Mutating a nanobody against a DUF3108 domain-containing protein

Target, a DUF3108 domain-containing protein from Gammaproteobacteria: MSTSSRAIICILTLVLVSFSEAQTPPQYSLDYQANANGITAKANRSLILQDDQTLHLNNTLEASLGGHLVTRIEQNSIFEITDNQLRPTIYSYQQTGLAQETQTINYNWGALVAISVENEKRWRIELSSSTFDQLSHQAALQQALINGTPNLEFPVIDEDEIETYRYRAINEEVINTPLGAFNATAVERVRNDEGRSTVFWLANDWQFVLIRMEQTDSGLTIVLELNEGTVEGTAMVPLN

Starting nanobody, numbered sequentially rather than by an antibody scheme: EVQLVESGGGLVQAGGSLRLSCVASGISSLSPLMAWYRQPPGNERDWVATIYRDVTLAADSVKGRFTVSRDNAKNTLYLQMNSLEPEDTATYYCWDFVRNIWGQGTLVTVSS

Folding the sequences together gives this model.
């Protein structure tokens, strides 16, 4: 169910909008695992700078029951750094197995329009000066933590409209993963939605790459934790 | 509206058996991925068993005693519980992973 977007009318002043000044994010490749409810999940997440100066953020997840593949999810975001801002150009989502779902978003920043396609439904969305997809906003979150930016709000295209995703830093702590212990900053997504929560743990000493994610929906919790990874070509090493 | 309704709970003596049913209505077929959970009095909800198509897996605490199965023609998920112990006392829920919906639960009480 979509809701109508409201136009915001603002008196224009020169505002130093809290946006992360976009620096080239670190490249990484990270592997995660989860086990819950008899289901084993393996996930991979990578961010790679391409020769054409685009950044490719890929996220994959495979879930199995007793060694039998149940579902596979793959997400991709291609974005670039333009005018000191992270600007997505293409987003894709594909799920197979348990469900068959596809989504793509193509951004045209010259015309300030995005075309969102979900399965067979299609929407035209007007872009603002800062608009992300489901993956690239997480790259913006990472960059905001690297820069120490206090405002963690990100406009994200969600089906037929732009929704502002908000995060709040909870604490800093040492967490244990299958790879070992890491200093981490925990951030939670702020929602007005009962029964759902999402928390990310981002490694302070490894440029705030994601090392643990906890998602609860309708009383069920899934926890993905880092099993191994590299950041800027260096293998991640836990605390002694 | 899709609904899951559990039944078959009740009072049973230790060592006894019960079969729980979860009937799905408002759909033409059960989701391929479904599970049983239970909530003991005063405790959090615990995973019992999961079924994906014909593949099943049960929690260690009930392995060998509880068997999950399905009858797609009746849109029904089953939990056969054998060799019941007092610690199996709980409200039992079925859960549909695909639709993210729970049944309302059926109480099982195992007396010693």
């Amino acid at each position: 169910m979509s809701t109508s977007s409201r136009a915001i009318i603002c008196i224009l002043t020169l505002v130093l909008v809290s946006f992360s000044e976009a620096q080239t994010p670190p490249q990484y490749s990270l592997d995660y695992q989860a086990n819950a409810n008899g289901i084993t999940a393996k996930a991979n997440r990578s961010l790679i700078l391409q020769d054409d100066q685009t950044l490719h953020l890929n996220n994959t997840l495979e879930a199995s029951l007793g060694g039998h593949l149940v579902t596979r999810i793959e997400q991709n975001s291609i974005f670039e750094i333009t005018d000191n801002q992270l600007r997505p150009t293409i987003y894709s989502y594909q799920q197979t197995g348990l469900a068959q779902e596809t989504q793509t978003i193509n951004y045209n920043w010259g015309a300030l329009v995005a075309i969102s396609v979900e399965n067979e439904k299609r929407w035209r969305i007007e872009l603002s000066s800062s608009t992300f997809d489901q993956l690239s906003h997480q790259a913006a979150l990472q960059q905001a933590l690297i820069n120490g930016t206090p405002n963690l709000e990100f406009p994200v295209i969600d089906e037929d409209e732009i929704e502002t995703y908000r995060y709040r830093a909870i604490n800093e702590e040492v967490i244990n993963t299958p790879l070992g212990a890491f200093n981490a900053t925990a951030v939670e997504r702020v929602r007005n939605d009962e029964g759902r929560s999402t928390v990310f743990w981002l490694a302070n000493d490894w440029q705030f790459v994601l090392i643990r994610m906890e998602q609860t929906d309708s009383g069920l919790t899934i926890v993905l934790e880092l099993n191994e990874g590299t950041v800027e070509g260096t293998a991640m090493v836990p605390l002694n | 509206e899709v609904q899951l309704v559990e039944s078959g709970g009740g009072l049973v003596q230790a060592g006894g058996s019960l079969r729980l049913s979860c009937v799905a209505s408002g759909i033409s077929s059960l989701s391929p991925l479904m599970a049983w959970y239970r909530q003991p009095p005063g405790n959090e909800r615990d995973w019992v068993a999961t079924i994906y198509r014909d593949v099943t897996l049960a929690a260690d605490s009930v392995k060998g005693r509880f068997t999950v199965s399905r009858d797609n023609a009746k849109n029904t998920l089953y939990l056969q519980m054998n060799s019941l112990e007092p610690e199996d006392t709980a409200t039992y829920y079925c859960w549909d992973f695909v639709r993210n919906i729970w049944g309302q639960g059926t109480l099982v009480t195992v007396s010693s």

All structures and outcomes here were computed, and none was confirmed by experiment.

Candidate 1. The nanobody received p.Leu57Phe in CDR2 and p.Phe97Asp in CDR3. Leu57 had rested against target Gly38 and Leu65, and Phe97 against target Ile39. The pair was predicted to diminish binding greatly. No reliable complex emerged; a charge beside nonpolar Ile39 or crowding at position 57 could have been responsible.

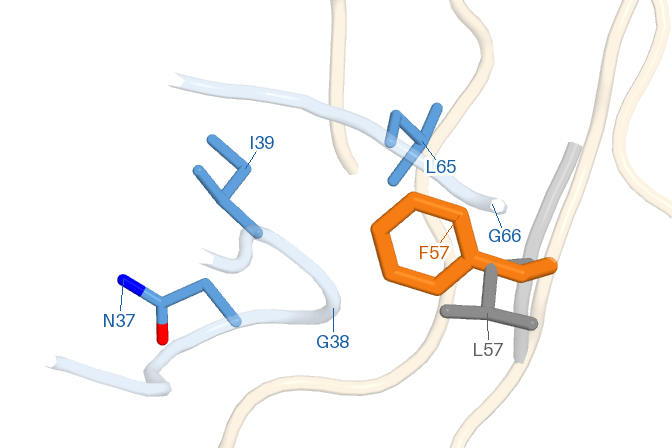
Mutation p.Leu57Phe overlaid on the earlier pose, with the old side chain gray, the new one orange, and target residues including Gly38 and Leu65 blue. The close-ups each come from a single predicted structure, whose polar contacts are dashed; a bond that most other predictions lack is treated as absent in the text.

Candidate 2. This time p.Leu57Phe accompanied p.Tyr52Gly, which removed a CDR2 ring that touched target Val70. Predicted binding fell steeply, and the nanobody could not be placed with confidence. Lost aromatic packing was a plausible cause, although Phe57 may have contributed.

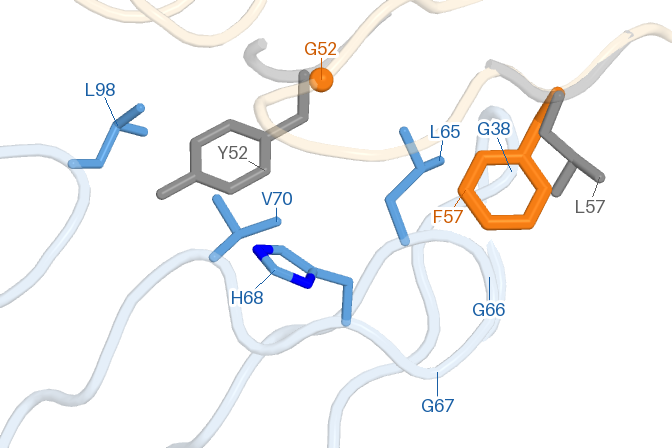
Mutations p.Leu57Phe and p.Tyr52Gly overlaid on the earlier pose, near target Gly38, Leu65 and Val70.

Candidate 3. Alone, p.Tyr52Glu replaced the ring against target Val70 with an acid. This was predicted to diminish binding sharply. The new contacts were uncertain, but a carboxylate probably suited this hydrophobic patch poorly.

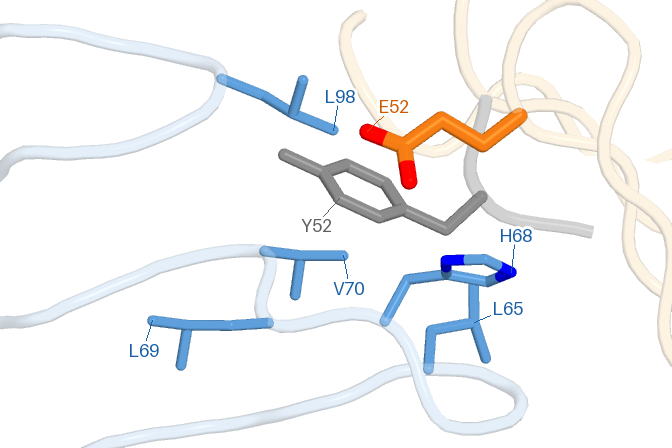
Mutation p.Tyr52Glu beside target Leu65, Val70 and Leu98.

Candidate 4. With p.Tyr52Ala, the same side chain shrank to a methyl group. Modelled binding was again far weaker, with no dependable pose. Because alanine added no charge, losing the tyrosine itself seemed enough to disrupt the interface.

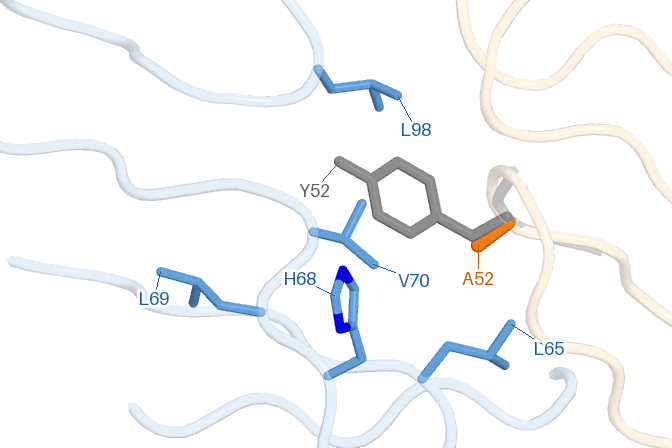
Mutation p.Tyr52Ala superimposed on the earlier pose, near target Leu65, Val70 and Leu98.

Candidate 5. Mutation p.Tyr52Ser came with p.Leu33Ile, at a CDR1 residue that lay against target Leu98. A large loss of predicted binding followed, and the pose was unresolved. Small, polar serine probably could not replace the ring, which left the effect of Ile33 unknown.

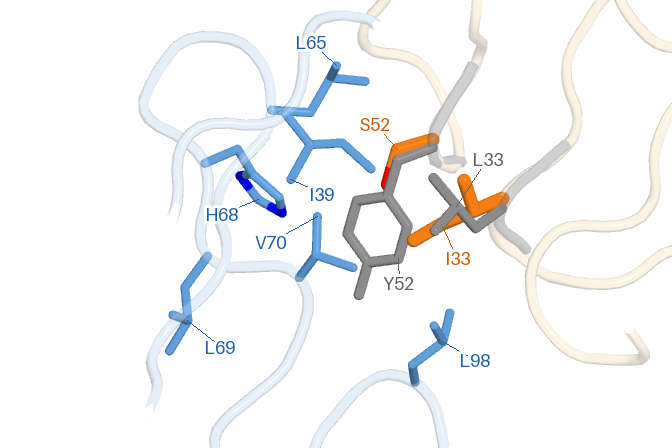
Mutations p.Tyr52Ser and p.Leu33Ile overlaid on the earlier pose, near target Val70 and Leu98.

Candidate 6. Next came p.Thr50Tyr and p.Asn100Lys. In CDR2, Thr50 had hydrogen-bonded to the target's Asn37 backbone and touched its Leu65; in CDR3, Asn100 had hydrogen-bonded to target Asp217 and Ser218. Predicted binding was about unchanged, so the starting nanobody remained the best design so far. Tyr50 kept those contacts and added packing against target Asn37 and Ile39, while Lys100 formed a salt bridge with Asp217. However, framework Tyr37 and Trp47 lost their hydrogen bonds to target Asn37, perhaps cancelling the gains.

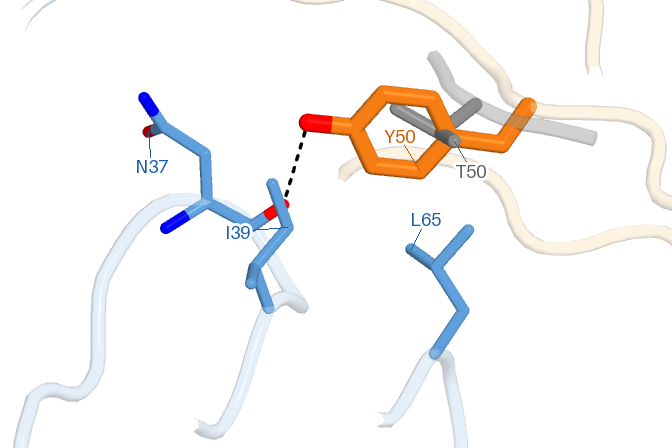
Mutation p.Thr50Tyr among target Asn37, Ile39 and Leu65.

Candidate 7. Mutations p.Met34Leu in CDR1 and p.Ala58Ser in CDR2 altered residues with no persistent target contact. They left predicted binding much the same and were not kept. Neither new residue engaged the target, which probably explained the neutral result, although nanobody Val98 lost touch with target Leu98.

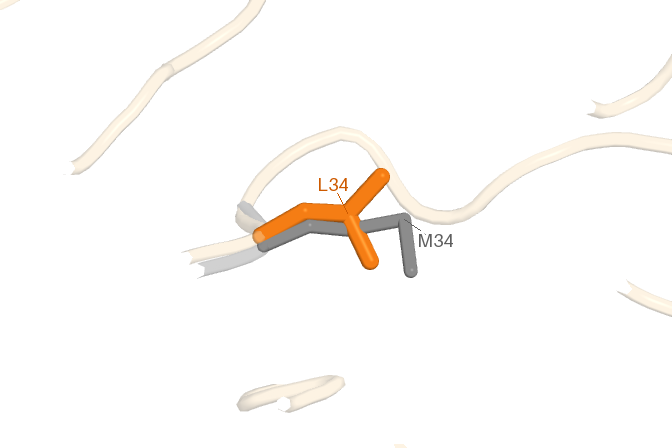
Mutation p.Met34Leu, with no target residue near enough to show.

Candidate 8. The single mutation p.Asn100His replaced the amide bonded to target Asp217 and Ser218. It was predicted to boost binding, giving a new best design so far. His100 hydrogen-bonded only to Asp217, while CDR1 Pro32 newly reached target Leu98. Histidine may have partnered the acid better or subtly reseated the nanobody.

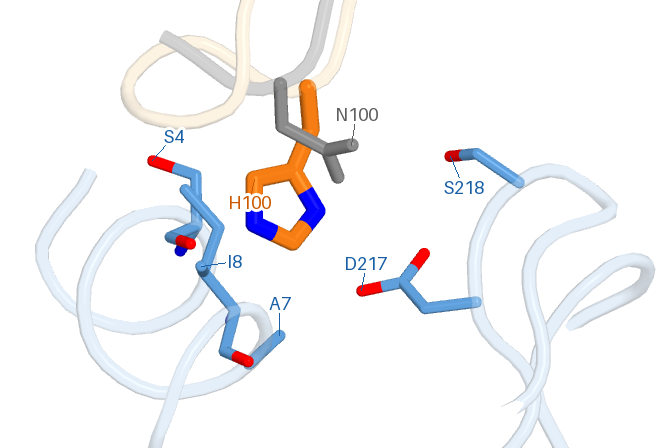
Mutation p.Asn100His near target Asp217 and Ser218.

Candidate 9. Here p.Arg53Lys changed a CDR2 residue without lasting target contact, and p.Val98Ala shortened a CDR3 residue touching target Leu98. Together they were predicted to diminish binding. Neither replacement held a target contact. Lost packing was one possible cause, though the same contact had vanished harmlessly in candidate 7, and Lys53 could not be excluded.

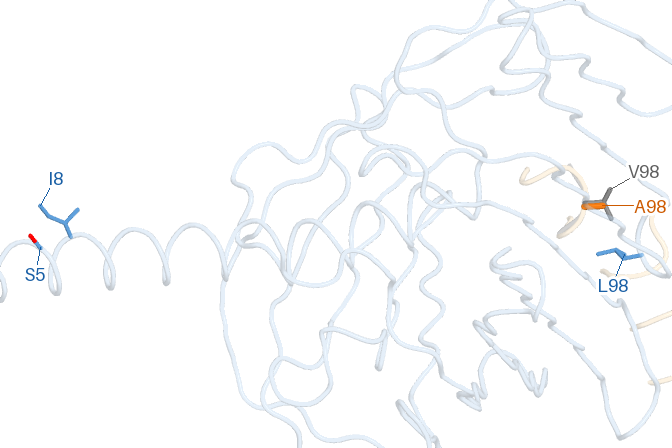
Mutation p.Val98Ala with target Ser5, Ile8 and Leu98.

Candidate 10. This candidate combined p.Tyr52Phe and p.Leu57Met. In the best design so far, Tyr52 touched target Leu65, Val70 and Leu98, while Leu57 met target Gly38 and Leu65. Computed binding dropped heavily, leaving no trustworthy pose. The tyrosine hydroxyl may have mattered, but flexible methionine might also have fitted poorly.

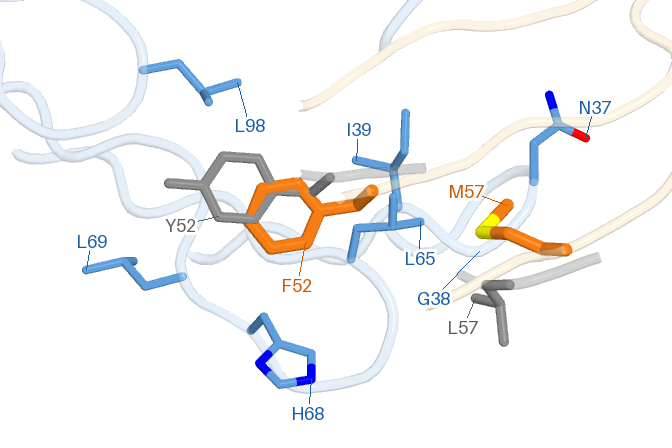
Mutations p.Tyr52Phe and p.Leu57Met near target Gly38, Leu65 and Leu98.

Candidate 11. Mutation p.Leu33Tyr put an aromatic ring where leucine had met target Leu98. On its own, it was predicted to diminish binding severely. New contacts could not be assigned, but the larger, stiffer side chain may not have fitted.

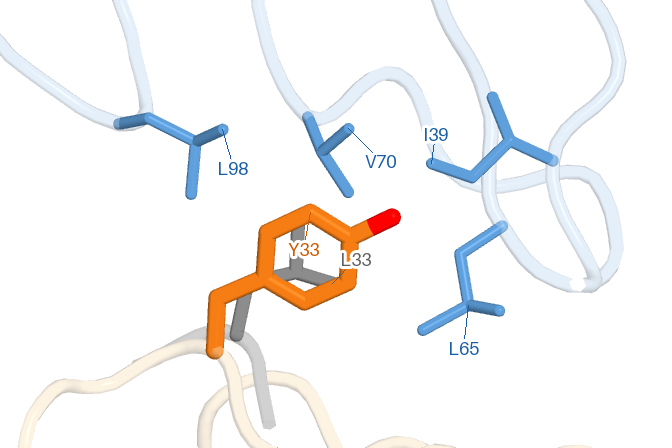
Mutation p.Leu33Tyr among target Ile39, Leu65, Val70 and Leu98.

Candidate 12. Mutations p.Pro32Phe and p.Tyr52Phe changed residues that both leaned on target Leu98. Predicted binding was far weaker and the arrangement uncertain. This again cast suspicion on removing the hydroxyl, although replacing proline could have reshaped CDR1.

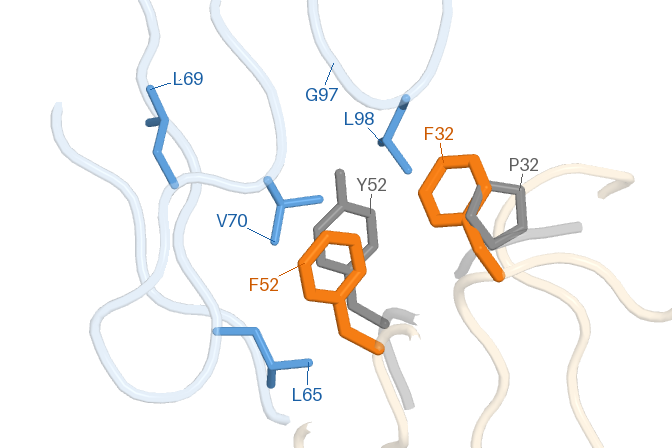
Mutations p.Tyr52Phe and p.Pro32Phe beside target Val70, Gly97 and Leu98.

Candidate 13. Mutation p.Tyr52Pro removed the aromatic ring from the target's hydrophobic patch, while p.His100Asn restored the original partner of target Asp217. The combination was predicted to diminish binding markedly, and no convincing complex formed. Beyond undoing the histidine gain, it probably sacrificed packing and may have distorted the CDR2 backbone.

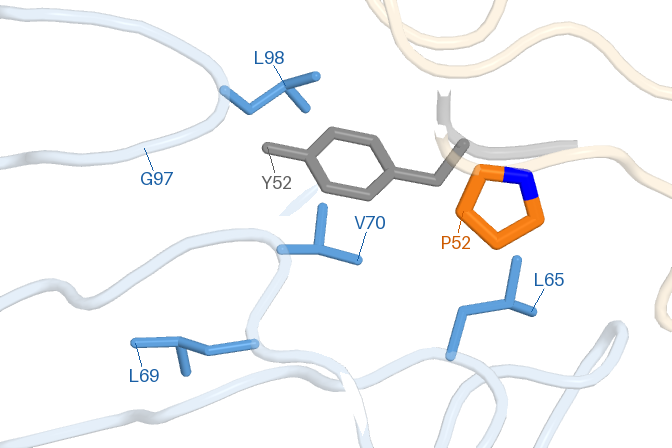
Mutation p.Tyr52Pro superimposed on the earlier pose, near target Leu65, Val70 and Leu98.

Candidate 14. Neighbouring CDR2 residues changed through p.Thr56Ser and p.Leu57Ile. Thr56 had only grazed target Leu65, whereas Leu57 sat against target Gly38 and Leu65. A boost in binding was predicted, and both mutations joined His100 in the best design so far. Ser56 remained peripheral, Ile57 additionally reached target Gly66, and nanobody Val55 lost contact with Leu65. The pair may have settled the loop more favorably, but neither could be credited alone.

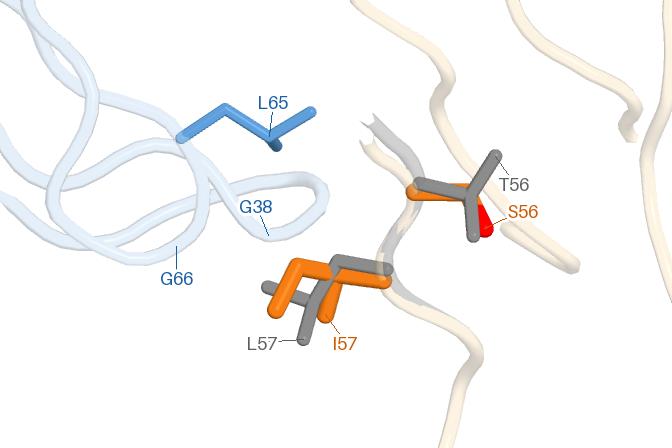
Mutations p.Leu57Ile and p.Thr56Ser beside target Gly38, Leu65 and Gly66.

Candidate 15. Mutations p.Leu33Phe and p.Tyr52Thr came together. Leu33 now touched target Val70 and Leu98, and Tyr52 touched target Leu65 and Val70. Expected binding fell drastically, without a credible pose. Extra bulk at 33 and a missing ring at 52 both echoed earlier losses, so either might have sufficed.

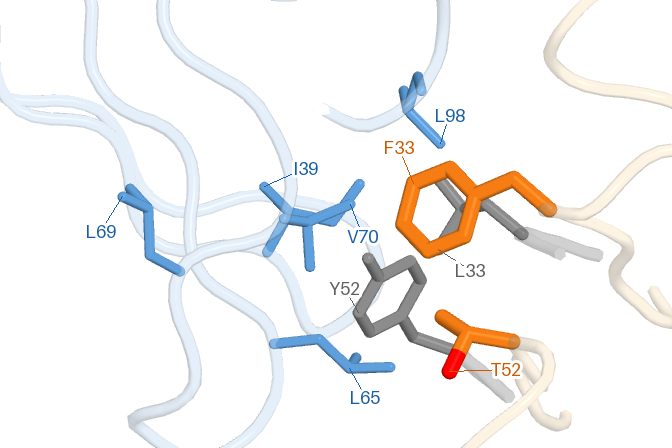
Mutations p.Leu33Phe and p.Tyr52Thr near target Leu65, Val70 and Leu98.

Candidate 16. The reversion p.Ile57Leu changed the residue lying against target Gly38, Leu65 and Gly66. Predicted binding held roughly steady, and Ile57 stayed. Leucine lost only the Gly66 contact, suggesting that this mattered little and that Ser56 may have contributed to the earlier boost, in a way its contacts did not explain.

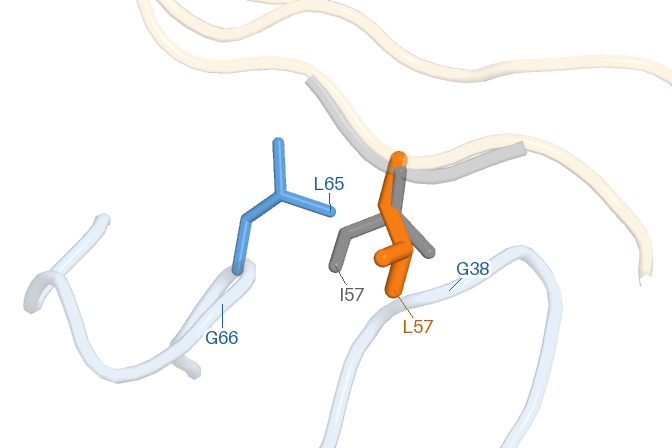
Mutation p.Ile57Leu with target Gly38, Leu65 and Gly66.

Candidate 17. Mutation p.Val55Ile enlarged a CDR2 residue touching target His68, and p.His100Lys replaced the hydrogen-bond partner of target Asp217. The pair was predicted to boost binding and was kept. Ile55 still met His68, while Lys100 made a salt bridge with Asp217. Charge pairing, fuller packing or both may have helped.

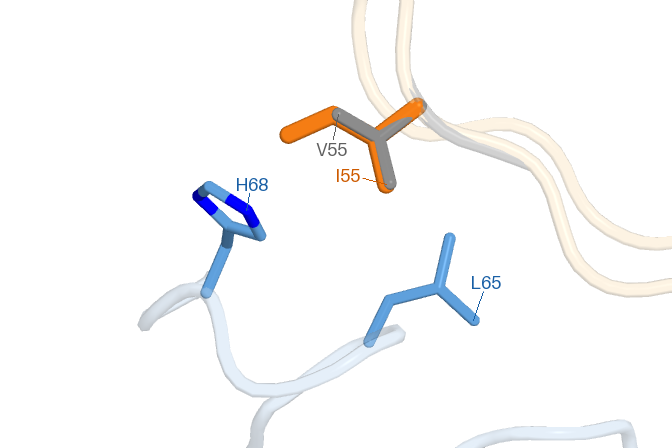
Mutation p.Val55Ile beside target Leu65 and His68.

Candidate 17 was the best design overall, with far better predicted binding than the start. It carried p.Val55Ile, p.Thr56Ser, p.Leu57Ile and p.Asn100Lys.

Final sequence: EVQLVESGGGLVQAGGSLRLSCVASGISSLSPLMAWYRQPPGNERDWVATIYRDISIAADSVKGRFTVSRDNAKNTLYLQMNSLEPEDTATYYCWDFVRKIWGQGTLVTVSS

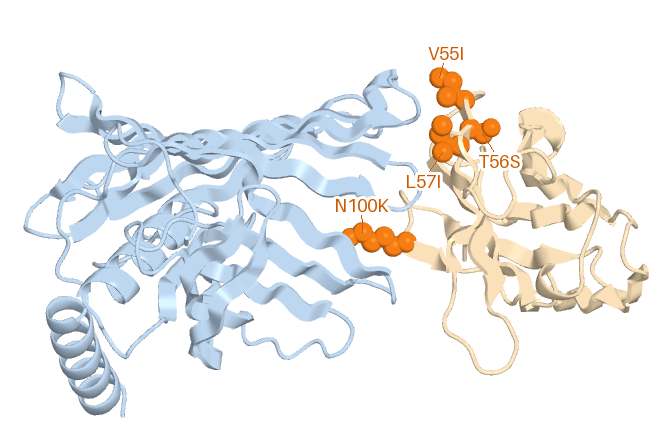
The whole final complex, with the target pale blue, the nanobody pale orange and side chains differing from the start as orange spheres.

The predictions favored a binder that covered the target's hydrophobic Leu65, Val70 and Leu98 with tyrosine at 52 and leucine at 33, supported by Pro32 and Val98. Branched aliphatic side chains suited binder positions 55 and 57, with leucine and isoleucine about equivalent at 57 alongside Ser56. Opposite target Asp217, position 100 did better with histidine than asparagine, and positively charged lysine did better still when accompanied by Ile55.

The rest of the modelled interface came from retained residues whose individual importance was not isolated. Nanobody Tyr37, Trp47 and Thr50 hydrogen-bonded to target Asn37, nanobody Phe97 covered target Ile39, and nanobody Trp95 and Trp102 lay against target Leu220.

Above all, the predictions argued against replacing the binder's Tyr52: every candidate lacking it fared far worse, though only glutamate and alanine were tried alone. They also disfavored an aromatic ring at 33 and, less certainly because these came with other mutations, an acid at 97, alanine at 98, phenylalanine at 32, and phenylalanine or methionine at 57.